# Designing a nanobody against a PH domain-containing protein

The target is a PH domain-containing protein from Pseudomonadota.

Target sequence: MPFDFKNATKTELKTEYDRIAKDMGDDQFFTKKELNFLPEVLGEGEQVLAFTSGLMDGNTWLITLTDRRIIFLDKGMVFGLKQSSISLDKVNAVSGETGIIFGSIKIEDGATQREIRNVLKKTVVKFVNKVRDALEARKSPASTNPGPAADVVSMLERLAALKTSGALTDAEFEMQKAKLLAG

Starting nanobody, numbered sequentially along the chain: QVQLVESGGGLVQAGGSLRLSCAASGATSSLETTTWFRQAPGKEREFVAAVIFVGGRTTYLPSVKGRFTISRDNAKNTVYLQMSSLKPEDTAVYYCGGQSSSSSSSGKEIDYWGQGTQVTVSS

All structures and effects described here come from computation, not from experiment.

## Trial 1: R57S/Q99I/I110W

The binder's Arg57, in CDR2, rests against target Phe29, while its CDR3 residues Gln99 and Ile110 graze target Phe102 and Ile100, respectively. What happens when all three change?

Prediction: Computed binding goes down sharply. No reliable pose emerges, and the loss cannot be assigned to one replacement.

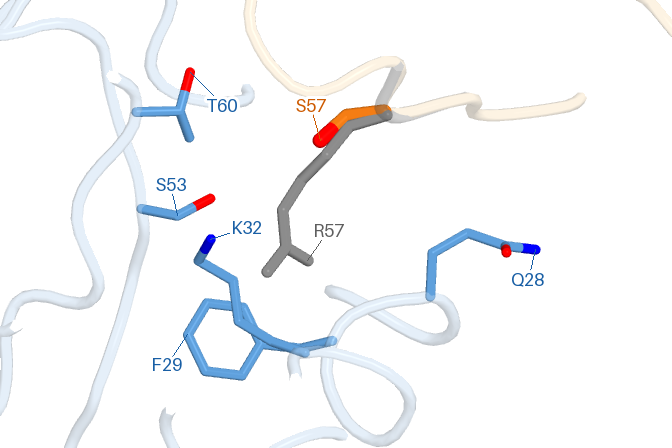
R57S laid onto the parent's pose near target Phe29 and Thr60, with the old side chain gray, the new one orange and target residues blue. Only one of the repeated predictions is pictured each time, with dashes for its possible hydrogen bonds; the text counts only contacts that most of the models share.

## Trial 2: I52Y/R57L/S106E

In the binder's CDR2, Ile52 contacts target Phe102 and Asn118, and Arg57 meets target Phe29. Ser106, in CDR3, has no steady partner. How does this combination fare?

Prediction: It underperforms badly in silico. Its placement is uncertain, leaving the three effects entangled.

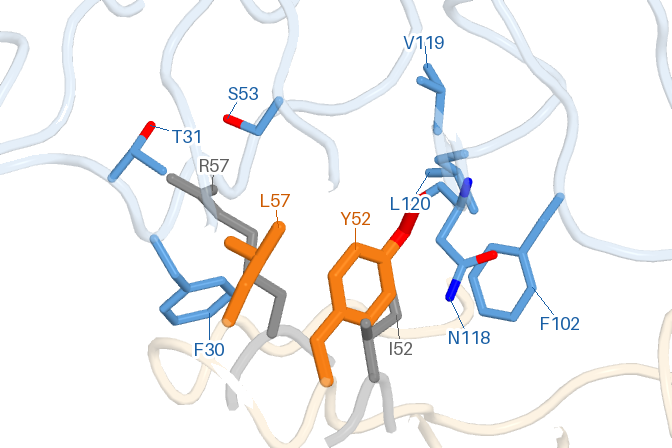
R57L and I52Y with target Thr31, Phe102 and Asn118.

## Trial 3: I110V

Binder Ile110 only brushes target Ile100. Does removing one methyl group matter?

Prediction: The replacement is expected to hurt. The variant has no dependable pose, which so marginal a contact does not readily explain.

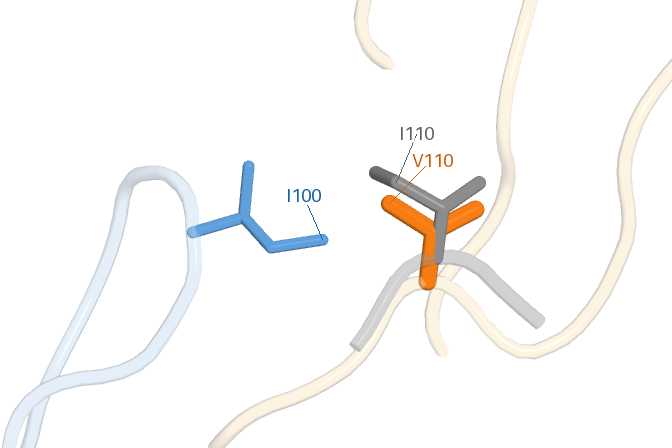
I110V beside target Ile100.

## Trial 4: E32D/T35D/R57S

The binder's Glu32, in CDR1, forms a salt bridge with target Arg117 and a hydrogen bond to target Asn118. Its Thr35 skims target Ile101 and Phe102, and its Arg57 touches target Phe29. Do two aspartates and a serine suit these sites?

Prediction: Predicted binding is much weaker, with no settled arrangement. A shortened acid, a charge beside hydrophobic residues or the smaller side chain at 57 could each contribute.

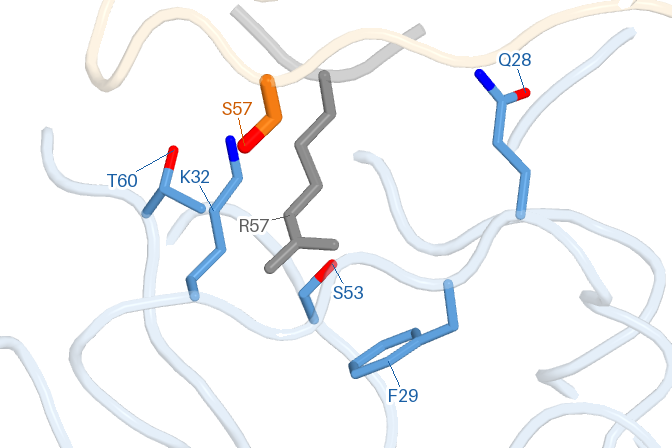
R57S near target Phe29, Ser53 and Thr60.

## Trial 5: V54A/G56D/K108D

In CDR2, binder Val54 contacts target Leu55 and Asn59 and makes a backbone hydrogen bond to target Thr60, while Gly56 has no stable contact. In CDR3, Lys108 forms a salt bridge with target Glu97, lies against target Gly99 and bonds backbone to backbone with target Ile100. What follows from trimming the valine and adding two acids?

Prediction: Computed binding goes down, and the pose is unresolved. Asp108 may repel target Glu97, though that replacement is not tested alone.

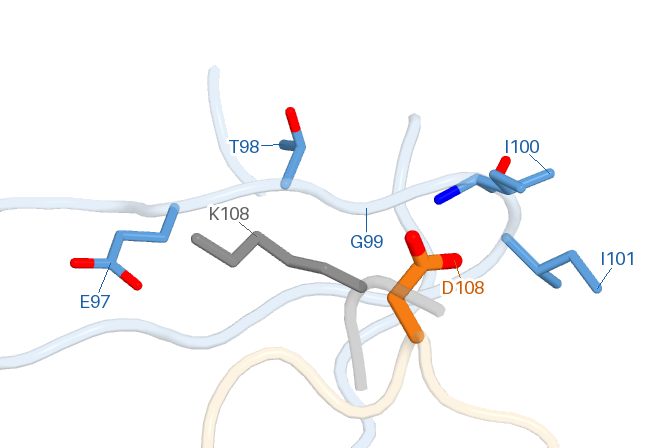
K108D near target Glu97, Gly99 and Ile100.

## Trial 6: I52Y

Binder Ile52 sits against target Phe102 and Asn118. With nothing else changed, is an aromatic ring useful here?

Prediction: Tyrosine is expected to hurt greatly, and no credible complex results. The site probably fits isoleucine's compact, branched shape better. This replacement alone could account for the drop in trial 2.

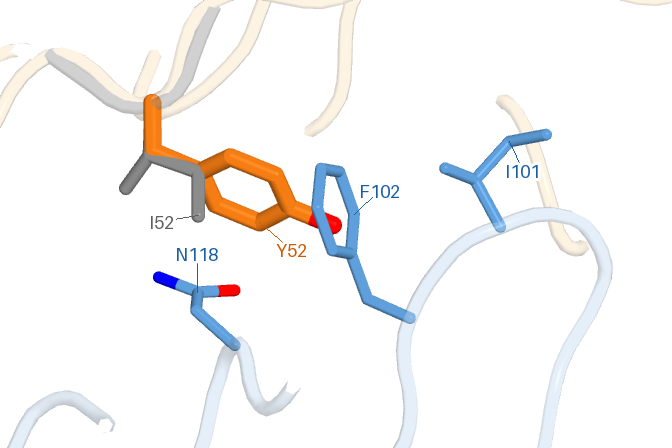
I52Y laid onto the parent's pose near target Ile101, Phe102 and Asn118.

## Trial 7: R57L

Binder Arg57 leans on Phe29, in a target loop. What does leucine do on its own?

Prediction: The variant outperforms the parent in silico and takes its place. Leu57 keeps target Phe29 and adds Thr31 and Thr60, while binder Ile52 also reaches Phe29. An uncharged, hydrophobic side chain likely nests better among the ring and the threonine methyl groups. Trial 2 evidently masks this benefit.

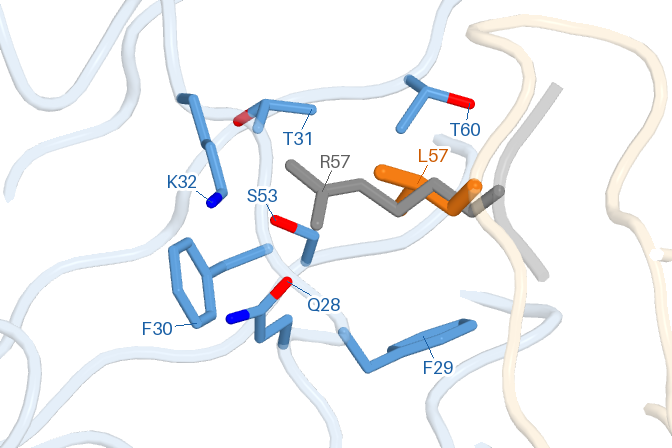
R57L among target Phe29, Thr31 and Thr60.

## Trial 8: T33A

The binder's Thr33, in CDR1, lies against Phe102 on a target strand. Can alanine do the same job?

Prediction: Computed binding falls steeply, and the binder cannot be placed with confidence. Alanine presumably covers too little of the aromatic ring.

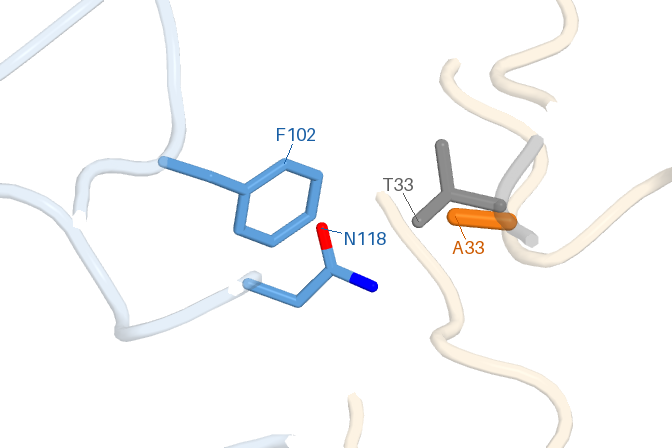
T33A beside target Phe102 and Asn118.

## Trial 9: G56D/S104Y

Neither Gly56 in the binder's CDR2 nor Ser104 in its CDR3 holds a steady target contact. What do larger side chains bring?

Prediction: Predicted binding is far weaker. Tyr104 reaches target Phe102 and Gly103, and Asp56 finds no partner. Binder Glu32 loses its hydrogen bond to target Asn118, and binder Ala50 and Ile52 part from target Phe102 and Phe29, respectively. The new contacts may come at the expense of established ones.

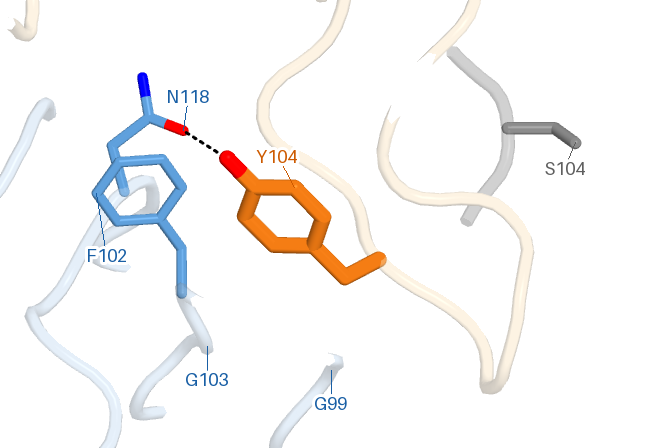
S104Y near target Phe102 and Gly103, with the parent laid onto the new pose.

## Trial 10: E32D

Binder Glu32 pairs with target Arg117 and hydrogen-bonds to target Asn118. Is the same charge on a shorter side chain equivalent?

Prediction: Aspartate underperforms by a wide margin in silico, with no trustworthy pose. Glutamate's extra methylene probably supplies the reach that the salt bridge needs.

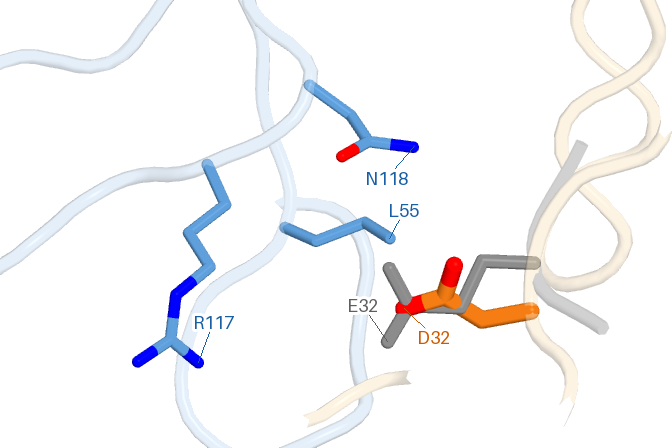
E32D near target Leu55, Arg117 and Asn118.

## Trial 11: T33A/S100T/S104Y

Binder Thr33 contacts target Phe102, while Ser100 and Ser104 in CDR3 have no lasting partners. How does shrinking the first and enlarging the others play out?

Prediction: Computed binding goes down. Ala33 only grazes target Phe102, and Thr100 stays unengaged. Tyr104 touches target Phe102, Gly103 and Arg117 and hydrogen-bonds to Asn118. Binder Glu109 gains contacts with target Gly99 and Ile100, including a hydrogen bond to the latter's backbone. These additions may partly offset the alanine, since the drop is smaller than in trial 8.

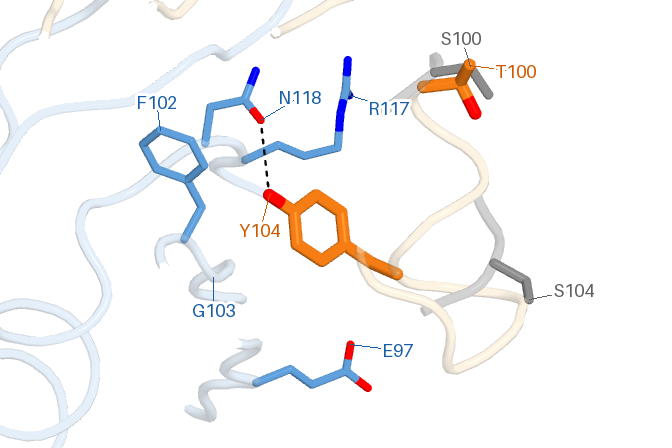
S104Y and S100T near target Phe102, Arg117 and Asn118, with the parent laid onto the new pose.

## Trial 12: E32D/T33A

Binder Glu32 engages target Arg117 and Asn118, and binder Thr33 meets target Phe102. What if both neighbours are shortened together?

Prediction: The pair is expected to hurt severely. No convincing pose appears, as with either replacement alone, so neither seems to compensate for the other.

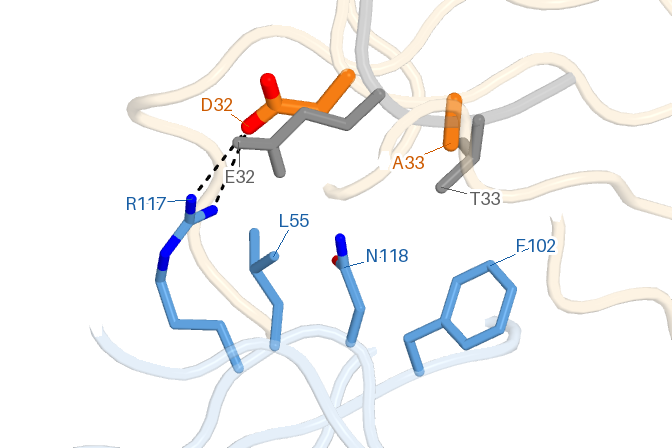
E32D and T33A near target Phe102, Arg117 and Asn118.

## Trial 13: F53G/G56D

The binder's Phe53 and Gly56 sit in CDR2 without steady target contacts. Can replacing them change anything?

Prediction: Predicted binding is stronger, and this variant becomes the parent. Gly53 lightly touches target Leu55, while Asp56 has no stable partner.

Elsewhere, binder Thr33 takes over from Glu32 in hydrogen-bonding to target Asn118. Binder Ile52 trades target Asn118 for Leu55, binder Leu57 gains target Ser53, and framework Phe37 loses target Ile100. Glycine's flexibility may let CDR2 settle differently, but neither replacement is isolated.

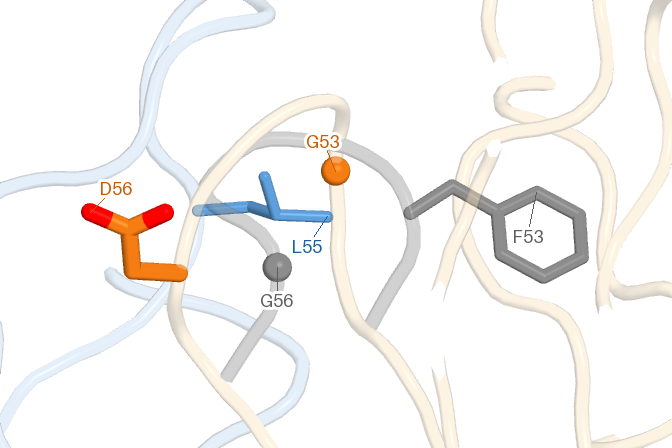
G56D and F53G near target Leu55.

## Trial 14: V54G/S104Y/I110T

In this parent, binder Val54 and Ile110 have no persistent contacts, and binder Ser104 touches target Arg117. What comes of a tyrosine at 104 and smaller residues at the other two sites?

Prediction: Computed binding goes up, and all three replacements are carried forward. Tyr104 lies along target Glu115 and Arg117 and hydrogen-bonds to Glu115, while Gly54 and Thr110 remain unengaged. A ring with a hydroxyl plausibly suits these long, charged side chains, although the credit belongs to the set.

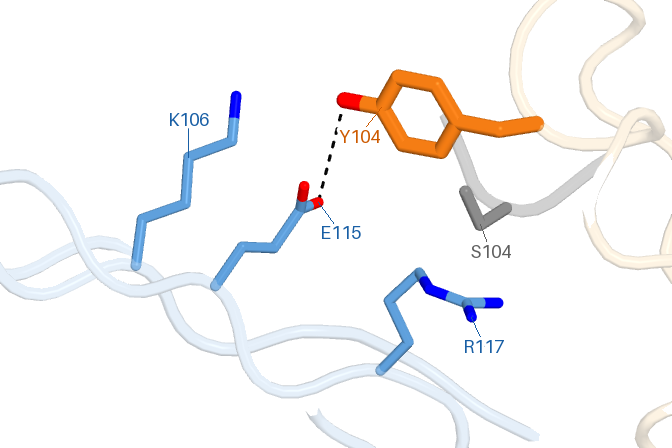
S104Y beside target Glu115 and Arg117.

## Trial 15: L57R/Y104S

Binder Leu57 now contacts target Phe29, Phe30, Thr31, Ser53 and Thr60, and binder Tyr104 engages target Glu115 and Arg117. How do the original residues perform in this setting?

Prediction: Predicted binding is much weaker, and the pose shifts. Arg57 hydrogen-bonds to target Ser53 and retains only that residue and Thr60, while Ser104 has no steady contact. The binder also loses Glu32's salt bridge to target Arg117 and Ile52's contact with target Phe29. Its Asp56 no longer sits near the like-charged target Glu34, but that relief apparently cannot repay the lost packing.

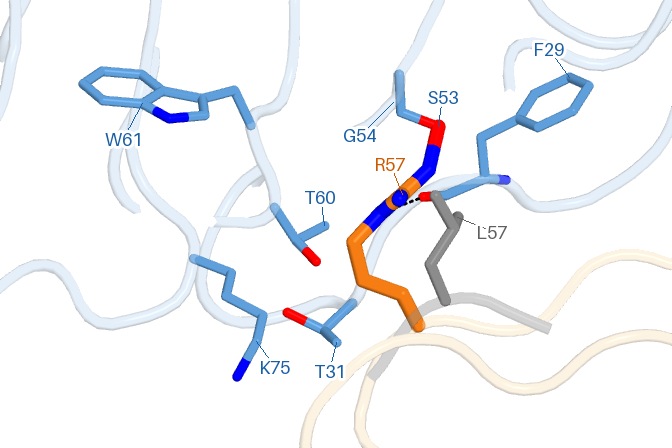
L57R near target Phe29, Thr31, Ser53 and Thr60.

## Trial 16: T35A/I52L

Binder Thr35 brushes target Ile101, and binder Ile52 touches target Phe29, Leu55 and Phe102. Are these modest replacements tolerated?

Prediction: The variant underperforms heavily in silico. Ala35 loses its contact, and Leu52 keeps target Leu55 and Phe102 but swaps Phe29 for Asn118. Binder Asp56 again moves away from target Glu34. Branching at 52 may matter, though the two effects cannot be separated.

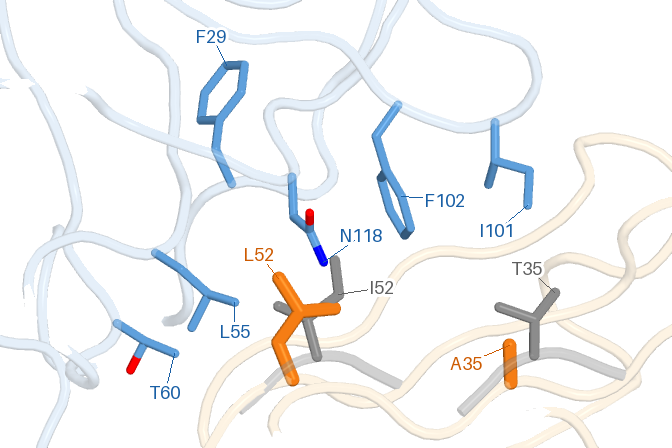
I52L and T35A near target Phe29, Leu55, Ile101 and Phe102.

## The final design

The best design comes from trial 14 and carries F53G/V54G/G56D/R57L/S104Y/I110T. Its predicted binding is far stronger than the starting nanobody's, and its interface is modelled with confidence.

Final sequence: QVQLVESGGGLVQAGGSLRLSCAASGATSSLETTTWFRQAPGKEREFVAAVIGGGDLTTYLPSVKGRFTISRDNAKNTVYLQMSSLKPEDTAVYYCGGQSSSSYSSGKETDYWGQGTQVTVSS

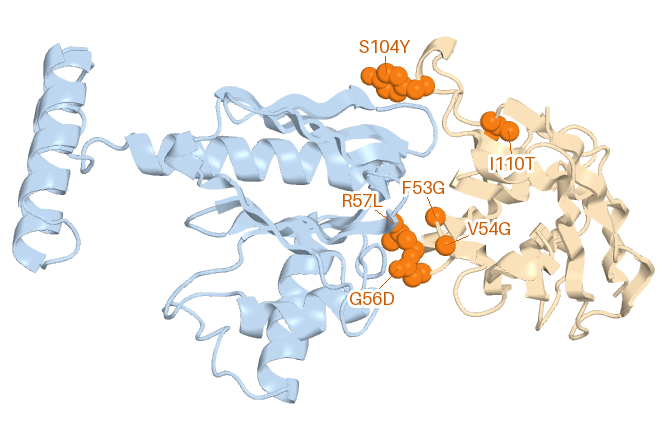
The final complex, with the target pale blue, the binder pale orange and side chains that differ from the start as orange spheres.

## What this target wants

The predictions favor compact hydrophobic side chains in the binder's CDR2: isoleucine at 52 against target Phe29, Leu55 and Phe102, and leucine at 57 over target Phe29, Thr31 and Thr60. In CDR1, they favor glutamate at 32 to reach target Arg117, and threonine at 33 to cover target Phe102 and hydrogen-bond to Asn118.

Around this core, the binder's framework Phe37 and Phe47 meet target Ile101, and its Glu109 hydrogen-bonds to the target backbone from Ile100 to Phe102. Binder Tyr104 suits target Glu115 and Arg117 in the final context, but like Gly53, Gly54, Asp56 and Thr110, it is supported only in combination. Asp56 is a compromise, bonding to target Thr60 while sitting near the acidic Glu34.

The predictions argue against shortening binder residues 32 or 33, placing tyrosine at 52, or restoring arginine at 57. Even replacements that preserve charge or hydrophobicity can lower computed binding, so length and shape deserve as much attention as chemical class.